Scientist: The target is bacterial NrdH-redoxin, with this sequence: MYMQIKIYSTPMCPYCHMLKDYLKGKGIQFEDINVATDEAAAEEMVKKSGQMGVPVSIIAKDDSTEEVIVGFDKARLNQILGIN

The starting nanobody, numbered straight along its chain, is: DVQLVESGGGLVNPGGSLRLSCAASGRTFSTRIMGWFRQAPGKEREFVVAINRRGITLDAVSLEGRFTISRDNAKNTVYLQINSLRPEDTAVYYCASMPFGFSYKTKDPDEWDYWGQGTLVTVSS

Predicted structure:
Amino acid sequence: MYMQIKIYSTPMCPYCHMLKDYLKGKGIQFEDINVATDEAAAEEMVKKSGQMGVPVSIIAKDDSTEEVIVGFDKARLNQILGIN
Amino acid sequence: DVQLVESGGGLVNPGGSLRLSCAASGRTFSTRIMGWFRQAPGKEREFVVAINRRGITLDAVSLEGRFTISRDNAKNTVYLQINSLRPEDTAVYYCASMPFGFSYKTKDPDEWDYWGQGTLVTVSS
């Protein structure tokens, strides 16, 4: 099963670094999108998540569904990504 | 350091419109997320609308687009245009500020670090 993971983040965001380190530690690939410099991505993040803050994870599944995770929600990441 | 002062509150008739202003002083206004909250008597402070430094906005869905935020960075001022006023819109309206890029819970009042003193809007019934 292939999932495409986008992480909306900024360089100054500690929770963003924790999230990315967690996923890297699990061997999970993701696209890192810097919303401080990408205004179109920032607008998409707000529209899809209902939040102006980072991090936001968008996980696109094989069946064309998307999951939106606000913040570093380890429990929900584990559930969606099948970790443990 | 940011100080926020709201103005423009008052008594209005149902169906009317009102424009609130929030004058900001201090450094860094142009880089912050600005927003409006309100608190009706006996209720918790609730999110109304926010605007980021680039003009992207986020509205509370339950308010049905009747509340429009804008900002004028040259004047260090944030505005709230309230249209089609209803008696349930009666509340103290607060201007608030938060840093960009650090918070993920925009609608949570505890995430906002600077607050105005509030301005009362009363909609007659």

Colleague: All the structures and binding outcomes here are computed, not measured.

Scientist: True or false: glycine in place of the binder's Ser103 strengthens binding.

Colleague: False; predicted binding is essentially unchanged. Ser103, in CDR3, makes backbone hydrogen bonds with the target's Gly53 and Val54. Glycine only grazes them, and the binder's Asn52 loses contact with the target's Met52. Those losses carry no clear cost, which the contacts don't explain. Serine stays.

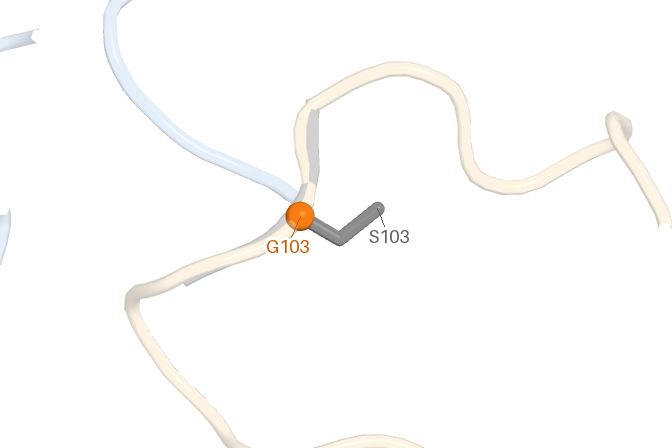
Glycine in place of Ser103, with the old side chain gray and the new residue orange; target residues, blue in close-ups, are too distant to appear here. Here and below, any dashes link polar atoms that lie close in one sampled model; only those that persist from model to model count as bonds in the text.

Scientist: How would you rate tyrosine in place of the binder's Lys105: helps, hurts, or neutral?

Colleague: Neutral, by prediction. This CDR3 lysine just brushes the target's Gln51, while tyrosine rests against the target's Val70. The new hydrophobic contact apparently adds little, so lysine remains.

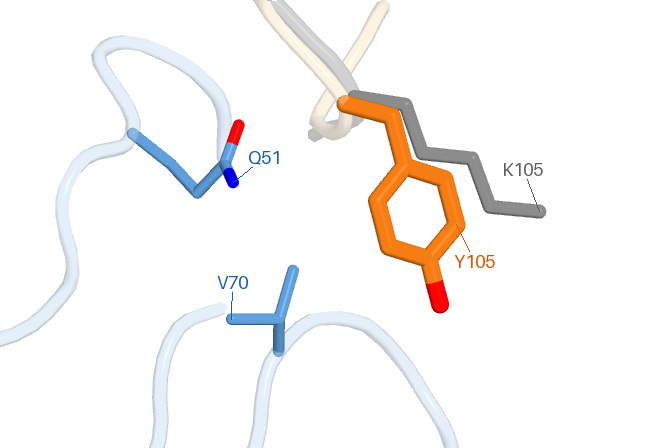
Tyrosine in place of Lys105, with the target's Gln51 and Val70.

Scientist: Does tyrosine in place of the binder's Asn52 strengthen its hold on the target?

Colleague: Yes, predicted binding strengthens greatly. Both residues lie against the target's Met52 from CDR2, but an aromatic ring probably suits methionine's greasy, sulfur-containing side chain better than a small polar amide does.

Other contacts rearrange too. The binder's Arg53, Leu58 and Phe100 gain packing against the target's Glu39, Gln51 and Met45, respectively. The binder's Arg54, Phe100 and Phe102 lose packing against the target's Glu39, Ala36 and Pro14. Tyr52 is carried forward in the running best.

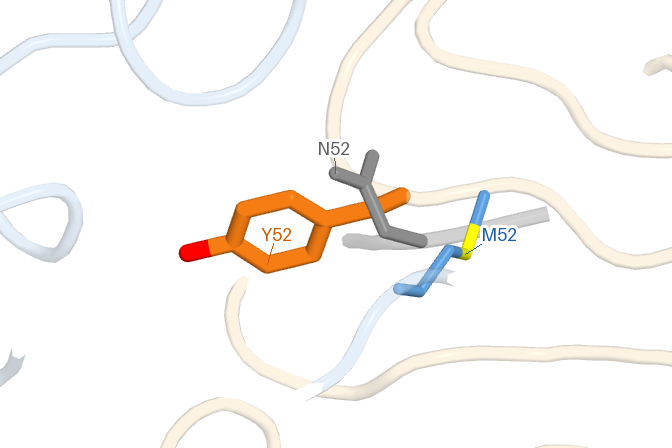
Tyrosine in place of Asn52, with the target's Met52.

Scientist: Does arginine in place of the binder's Phe100 reduce affinity?

Colleague: Yes, predicted affinity falls sharply. Phe100, in CDR3, sits against the target's Val35 and Met45. With arginine, no reliable bound arrangement emerges, so there are no new contacts to interpret. A flexible, charged side chain is probably a poor substitute for a flat ring on that hydrophobic patch. Phenylalanine stays.

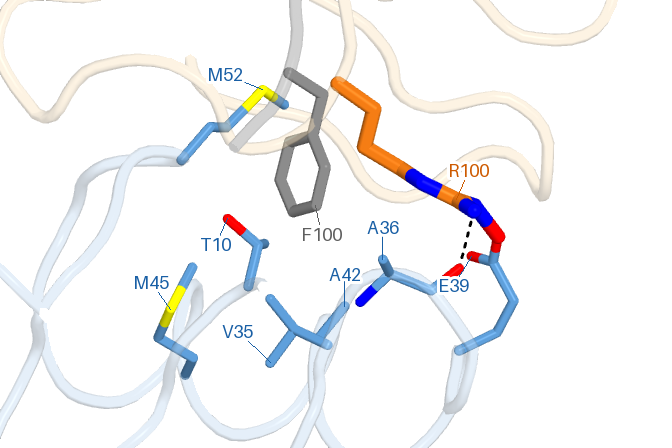
Arginine in place of Phe100, with target residues including Val35, Met45 and Met52.

Scientist: True or false: alanine in place of the binder's Thr106 improves binding.

Colleague: False; modelled binding gets much weaker. This CDR3 threonine touches the target's Met52 and hydrogen-bonds to its backbone. Alanine keeps the touch but loses the bond, and the binder's Lys107 also loses its hydrogen bond to the backbone of the target's Gly50. Threonine's hydroxyl may help secure this stretch of the loop, and it is retained.

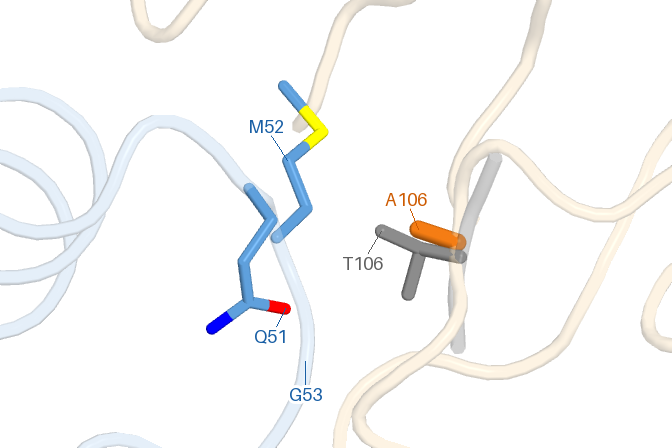
Alanine in place of Thr106, with the target's Gln51, Met52 and Gly53.

Scientist: Does arginine in place of the binder's Gly101 help, hurt, or make no difference?

Colleague: It hurts badly in the prediction. Gly101, in CDR3, hydrogen-bonds through its backbone to the target's Thr10. Arginine finds no stable contact, and the binder shifts position. Its Phe102 now meets the target's Thr10, Val35 and Met52, but its Ile33 and Ala50 leave that methionine, and its Arg53 stops packing against the target's Glu39. The original fit probably leaves little room for a large side chain, so glycine stays.

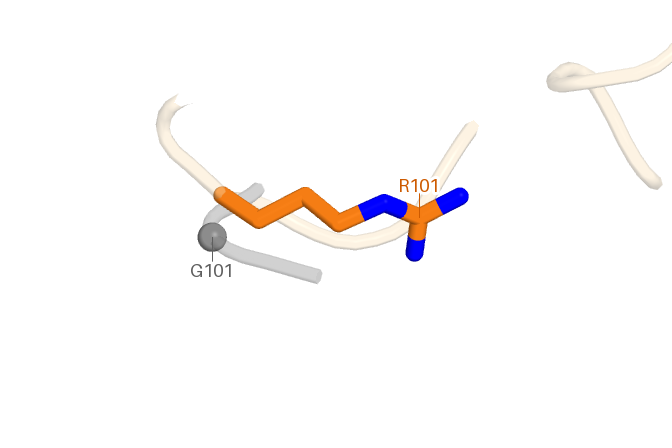
Arginine in place of Gly101, with the old binder overlaid on the new pose and no target residue near enough to draw.

Scientist: Does threonine in place of the binder's Leu58 tighten its grip?

Colleague: Yes, the computed grip is clearly stronger. Leu58, in CDR2, lies against the target's Gly50, Gln51 and Met52. Threonine keeps the methionine contact and hydrogen-bonds to the backbone of Gly50. Its mix of methyl and hydroxyl seems to suit a spot where a hydrophobic side chain adjoins accessible backbone.

The binder's Lys105 also gains a hydrogen bond to the target's Tyr15, while the binder's Thr106 loses both its bond and its packing with the target's Met52. That threonine's contacts therefore seem to depend on context. Thr58 joins Tyr52 in the running best.

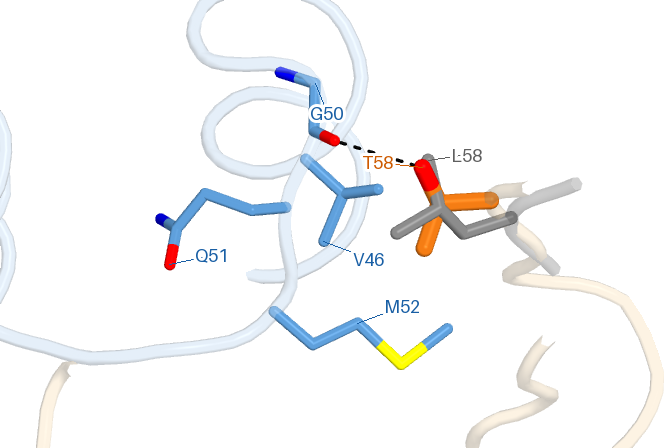
Threonine in place of Leu58, with the target's Val46, Gly50, Gln51 and Met52.

Scientist: Does isoleucine in place of the binder's Phe100 lower affinity?

Colleague: Yes, expected affinity drops steeply. Phenylalanine covers the target's Val35 and Met45, whereas isoleucine leaves the placement of the binder uncertain. Since isoleucine is also hydrophobic, greasiness alone seems insufficient, and the ring's size or shape probably matters. Phe100 stays.

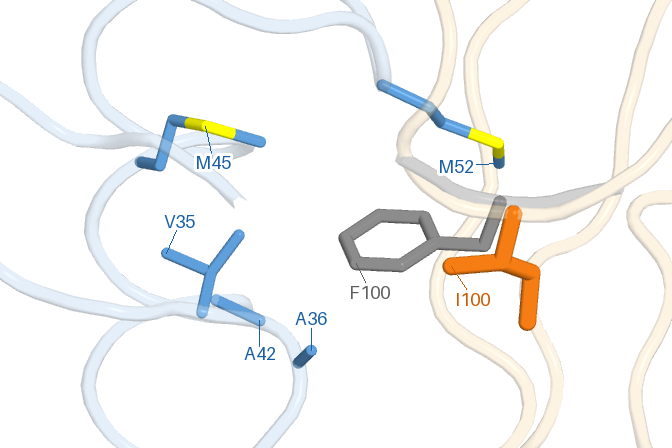
Isoleucine in place of Phe100, with target residues including Val35, Ala42 and Met45.

Scientist: True or false: leucine in place of the binder's Tyr104 strengthens binding.

Colleague: False; binding is predicted to be far weaker. In the running best, this CDR3 tyrosine nestles against the target's Tyr15, Pro55, Val70 and Gly71 and makes a backbone hydrogen bond with its Val54. Leucine touches the target's Gly53, Val54 and Gly71 but lacks that bond, and the binder's Lys105 loses its bond to the target's Tyr15. The longer aromatic side chain likely spans a surface leucine cannot cover, so tyrosine remains.

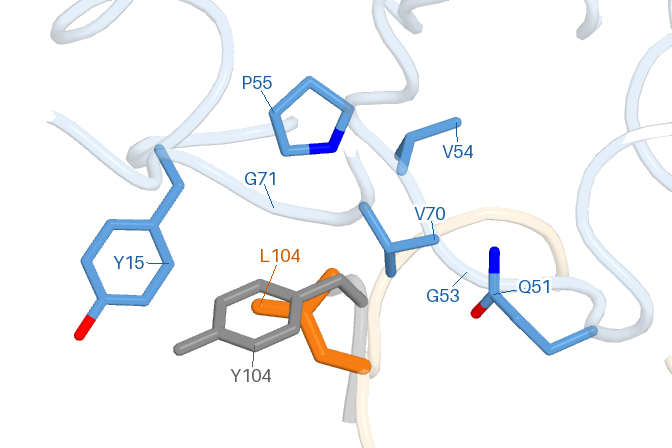
Leucine in place of Tyr104, with target residues including Tyr15, Val54, Pro55, Val70 and Gly71.

Scientist: How do you rate isoleucine in place of the binder's Ala50?

Colleague: It hurts the predicted binding a great deal. Either residue meets the target's Met52 from CDR2. With isoleucine, however, the binder's Thr58 loses its contacts with the target's Gly50 and Met52, and the binder's Ile56 leaves the target's Ala42. The binder gains a salt bridge from Arg53 to the target's Glu39 and packing from Tyr104 to the target's Val54, but these don't compensate. Extra bulk probably crowds the fit around the methionine. Alanine stays.

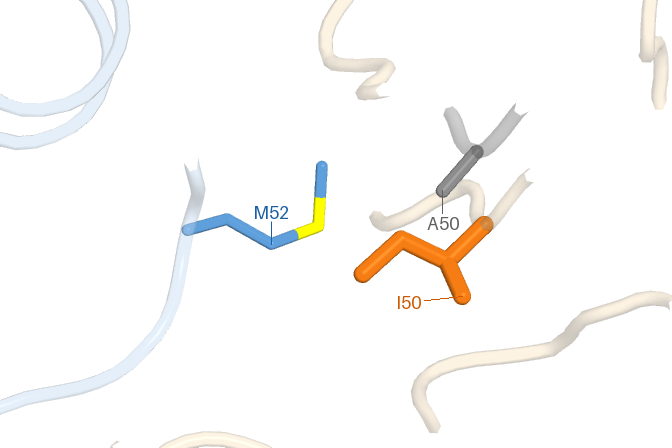
Isoleucine in place of Ala50, with the target's Met52.

Scientist: Does tyrosine in place of the binder's Ile56 give a stronger hold?

Colleague: No, the modelled hold is much weaker. Ile56, in CDR2, fits against Ala42, Glu43 and Val46 on a target helix, and tyrosine keeps only Val46. The binder's Thr58 again loses the target's Gly50 and Met52, while the binder's Arg53 trades packing for a salt bridge with the target's Glu39. A compact, branched side chain seems to fit this helix face better than a long ring, so isoleucine is kept.

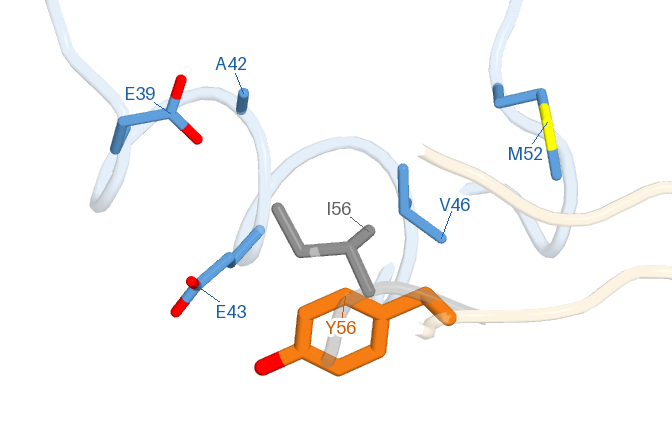
Tyrosine in place of Ile56, with target residues including Ala42, Glu43 and Val46.

Scientist: Does valine in place of the binder's Phe100 reduce affinity?

Colleague: Yes, computed affinity decreases sharply. As with arginine and isoleucine, the prediction cannot settle on a bound arrangement. Valine is likely too short to reproduce the ring's contact with the target's Val35 and Met45. Phenylalanine remains.

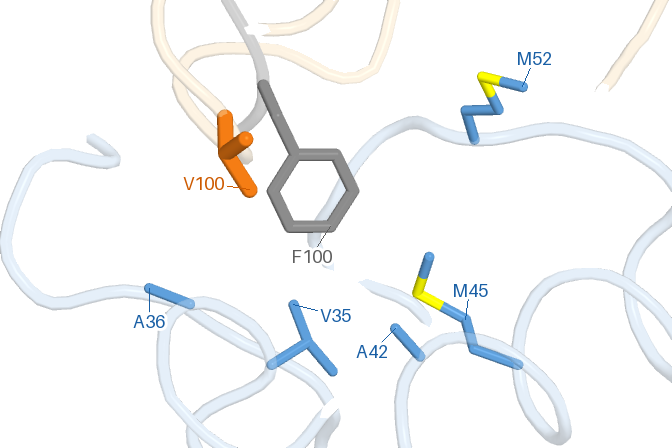
Valine in place of Phe100, with target residues including Val35, Ala36 and Met45.

Scientist: True or false: tyrosine in place of the binder's Phe102 improves binding.

Colleague: False; predicted binding hardly moves. Both rings rest on the target's Met12 from CDR3, and the added hydroxyl finds no target partner. The replacement is not carried forward.

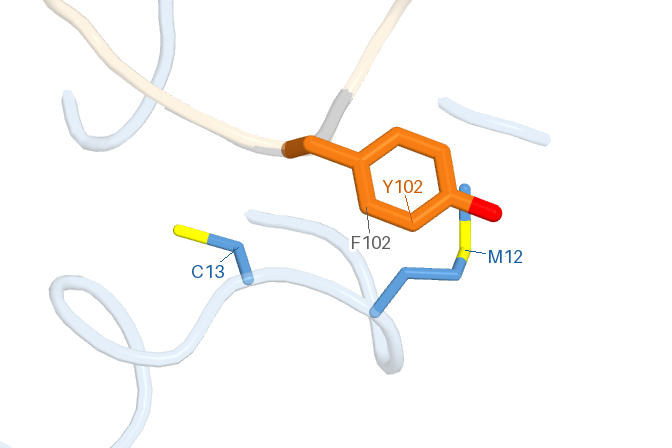
Tyrosine in place of Phe102, with the target's Met12 and Cys13.

Scientist: And methionine in place of the binder's Phe102: helpful, harmful, or neutral?

Colleague: Neutral, as modelled. Methionine keeps phenylalanine's contact with the target's Met12. This position apparently accepts a sizeable hydrophobic side chain with or without a ring. The running best keeps phenylalanine.

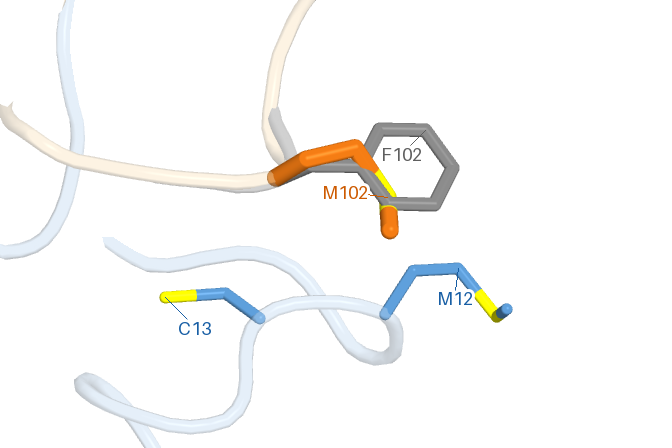
Methionine in place of Phe102, with the target's Met12 and Cys13.

Scientist: Does phenylalanine in place of the binder's Ala50 strengthen its hold?

Colleague: No, predicted binding weakens greatly. Alanine touches only the target's Met52, and the ring also reaches its Val46 and Gln51. But the binder's Thr58 loses that methionine, and the binder's Phe100 moves onto it and off the target's Met45. As with isoleucine, a larger residue seems to displace useful neighbors. Alanine stays.

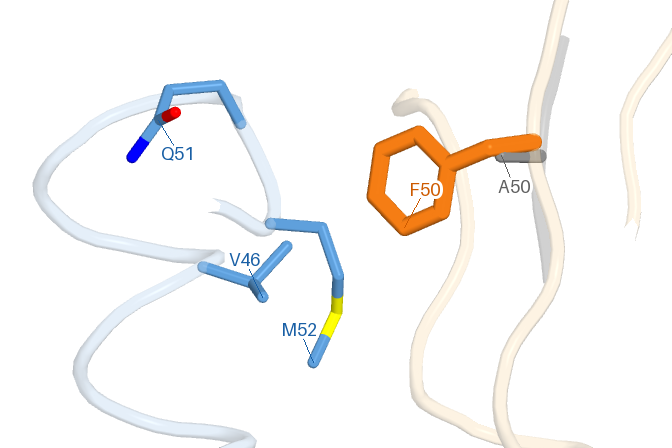
Phenylalanine in place of Ala50, with the target's Val46, Gln51 and Met52.

Scientist: Does phenylalanine in place of the binder's Gly101 lower affinity?

Colleague: Yes, expected affinity is far lower. The backbone hydrogen bond to the target's Thr10 survives, and the ring adds packing there. Yet the binder's Phe100 loses the target's Met45, and the binder's Ser103 loses its backbone bond with the target's Val54. Like arginine, the ring probably disturbs a loop that fits best with glycine, which is retained.

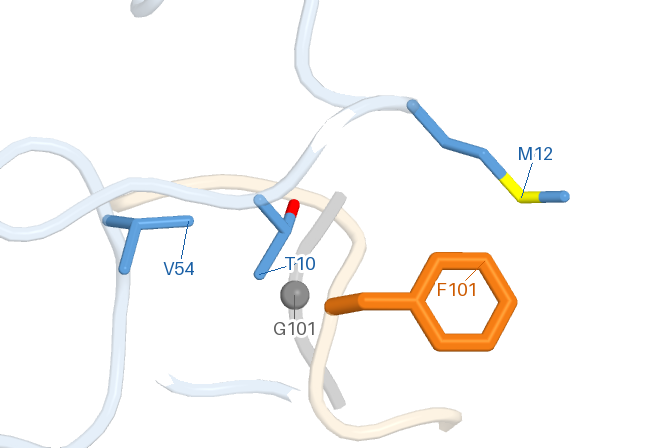
Phenylalanine in place of Gly101, with the target's Thr10, Met12 and Val54.

Scientist: Which design comes out best overall?

Colleague: The one with tyrosine in place of Asn52 and threonine in place of Leu58. It is predicted to bind far better than the start, with a confidently modelled interface. Its sequence is: DVQLVESGGGLVNPGGSLRLSCAASGRTFSTRIMGWFRQAPGKEREFVVAIYRRGITTDAVSLEGRFTISRDNAKNTVYLQINSLRPEDTAVYYCASMPFGFSYKTKDPDEWDYWGQGTLVTVSS

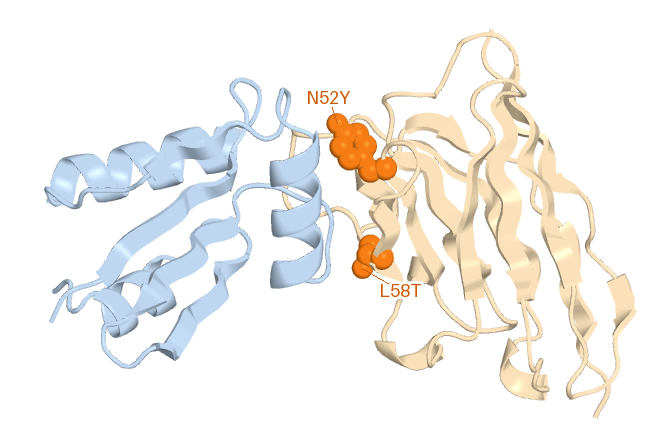
The whole final complex, with the target pale blue, the binder pale orange and the side chains that differ from the start as orange spheres.

Scientist: So what does this target want from a binder?

Colleague: The predictions favor surrounding the target's Met52 with the binder's Ile33, a small Ala50, an aromatic Tyr52 and Thr58, which also hydrogen-bonds to the backbone of the target's Gly50. They favor a compact hydrophobic residue, the binder's Ile56, against the target's helix.

In CDR3, they favor Phe100's ring on the target's Val35 and Met45, Gly101 beside the target's Thr10, and Tyr104's ring across the target's Tyr15, Pro55, Val70 and Gly71. Binder position 102 accepts varied hydrophobic side chains. Positions 103 and 105 each tolerate the replacement tried, and threonine is preferred to alanine at 106, though that comparison precedes Thr58.

They disfavor bulk at binder positions 50 and 101, tyrosine at 56, and giving up the rings at 100 and 104. An added contact or salt bridge does not rescue predicted binding when the replacement unsettles its neighbors.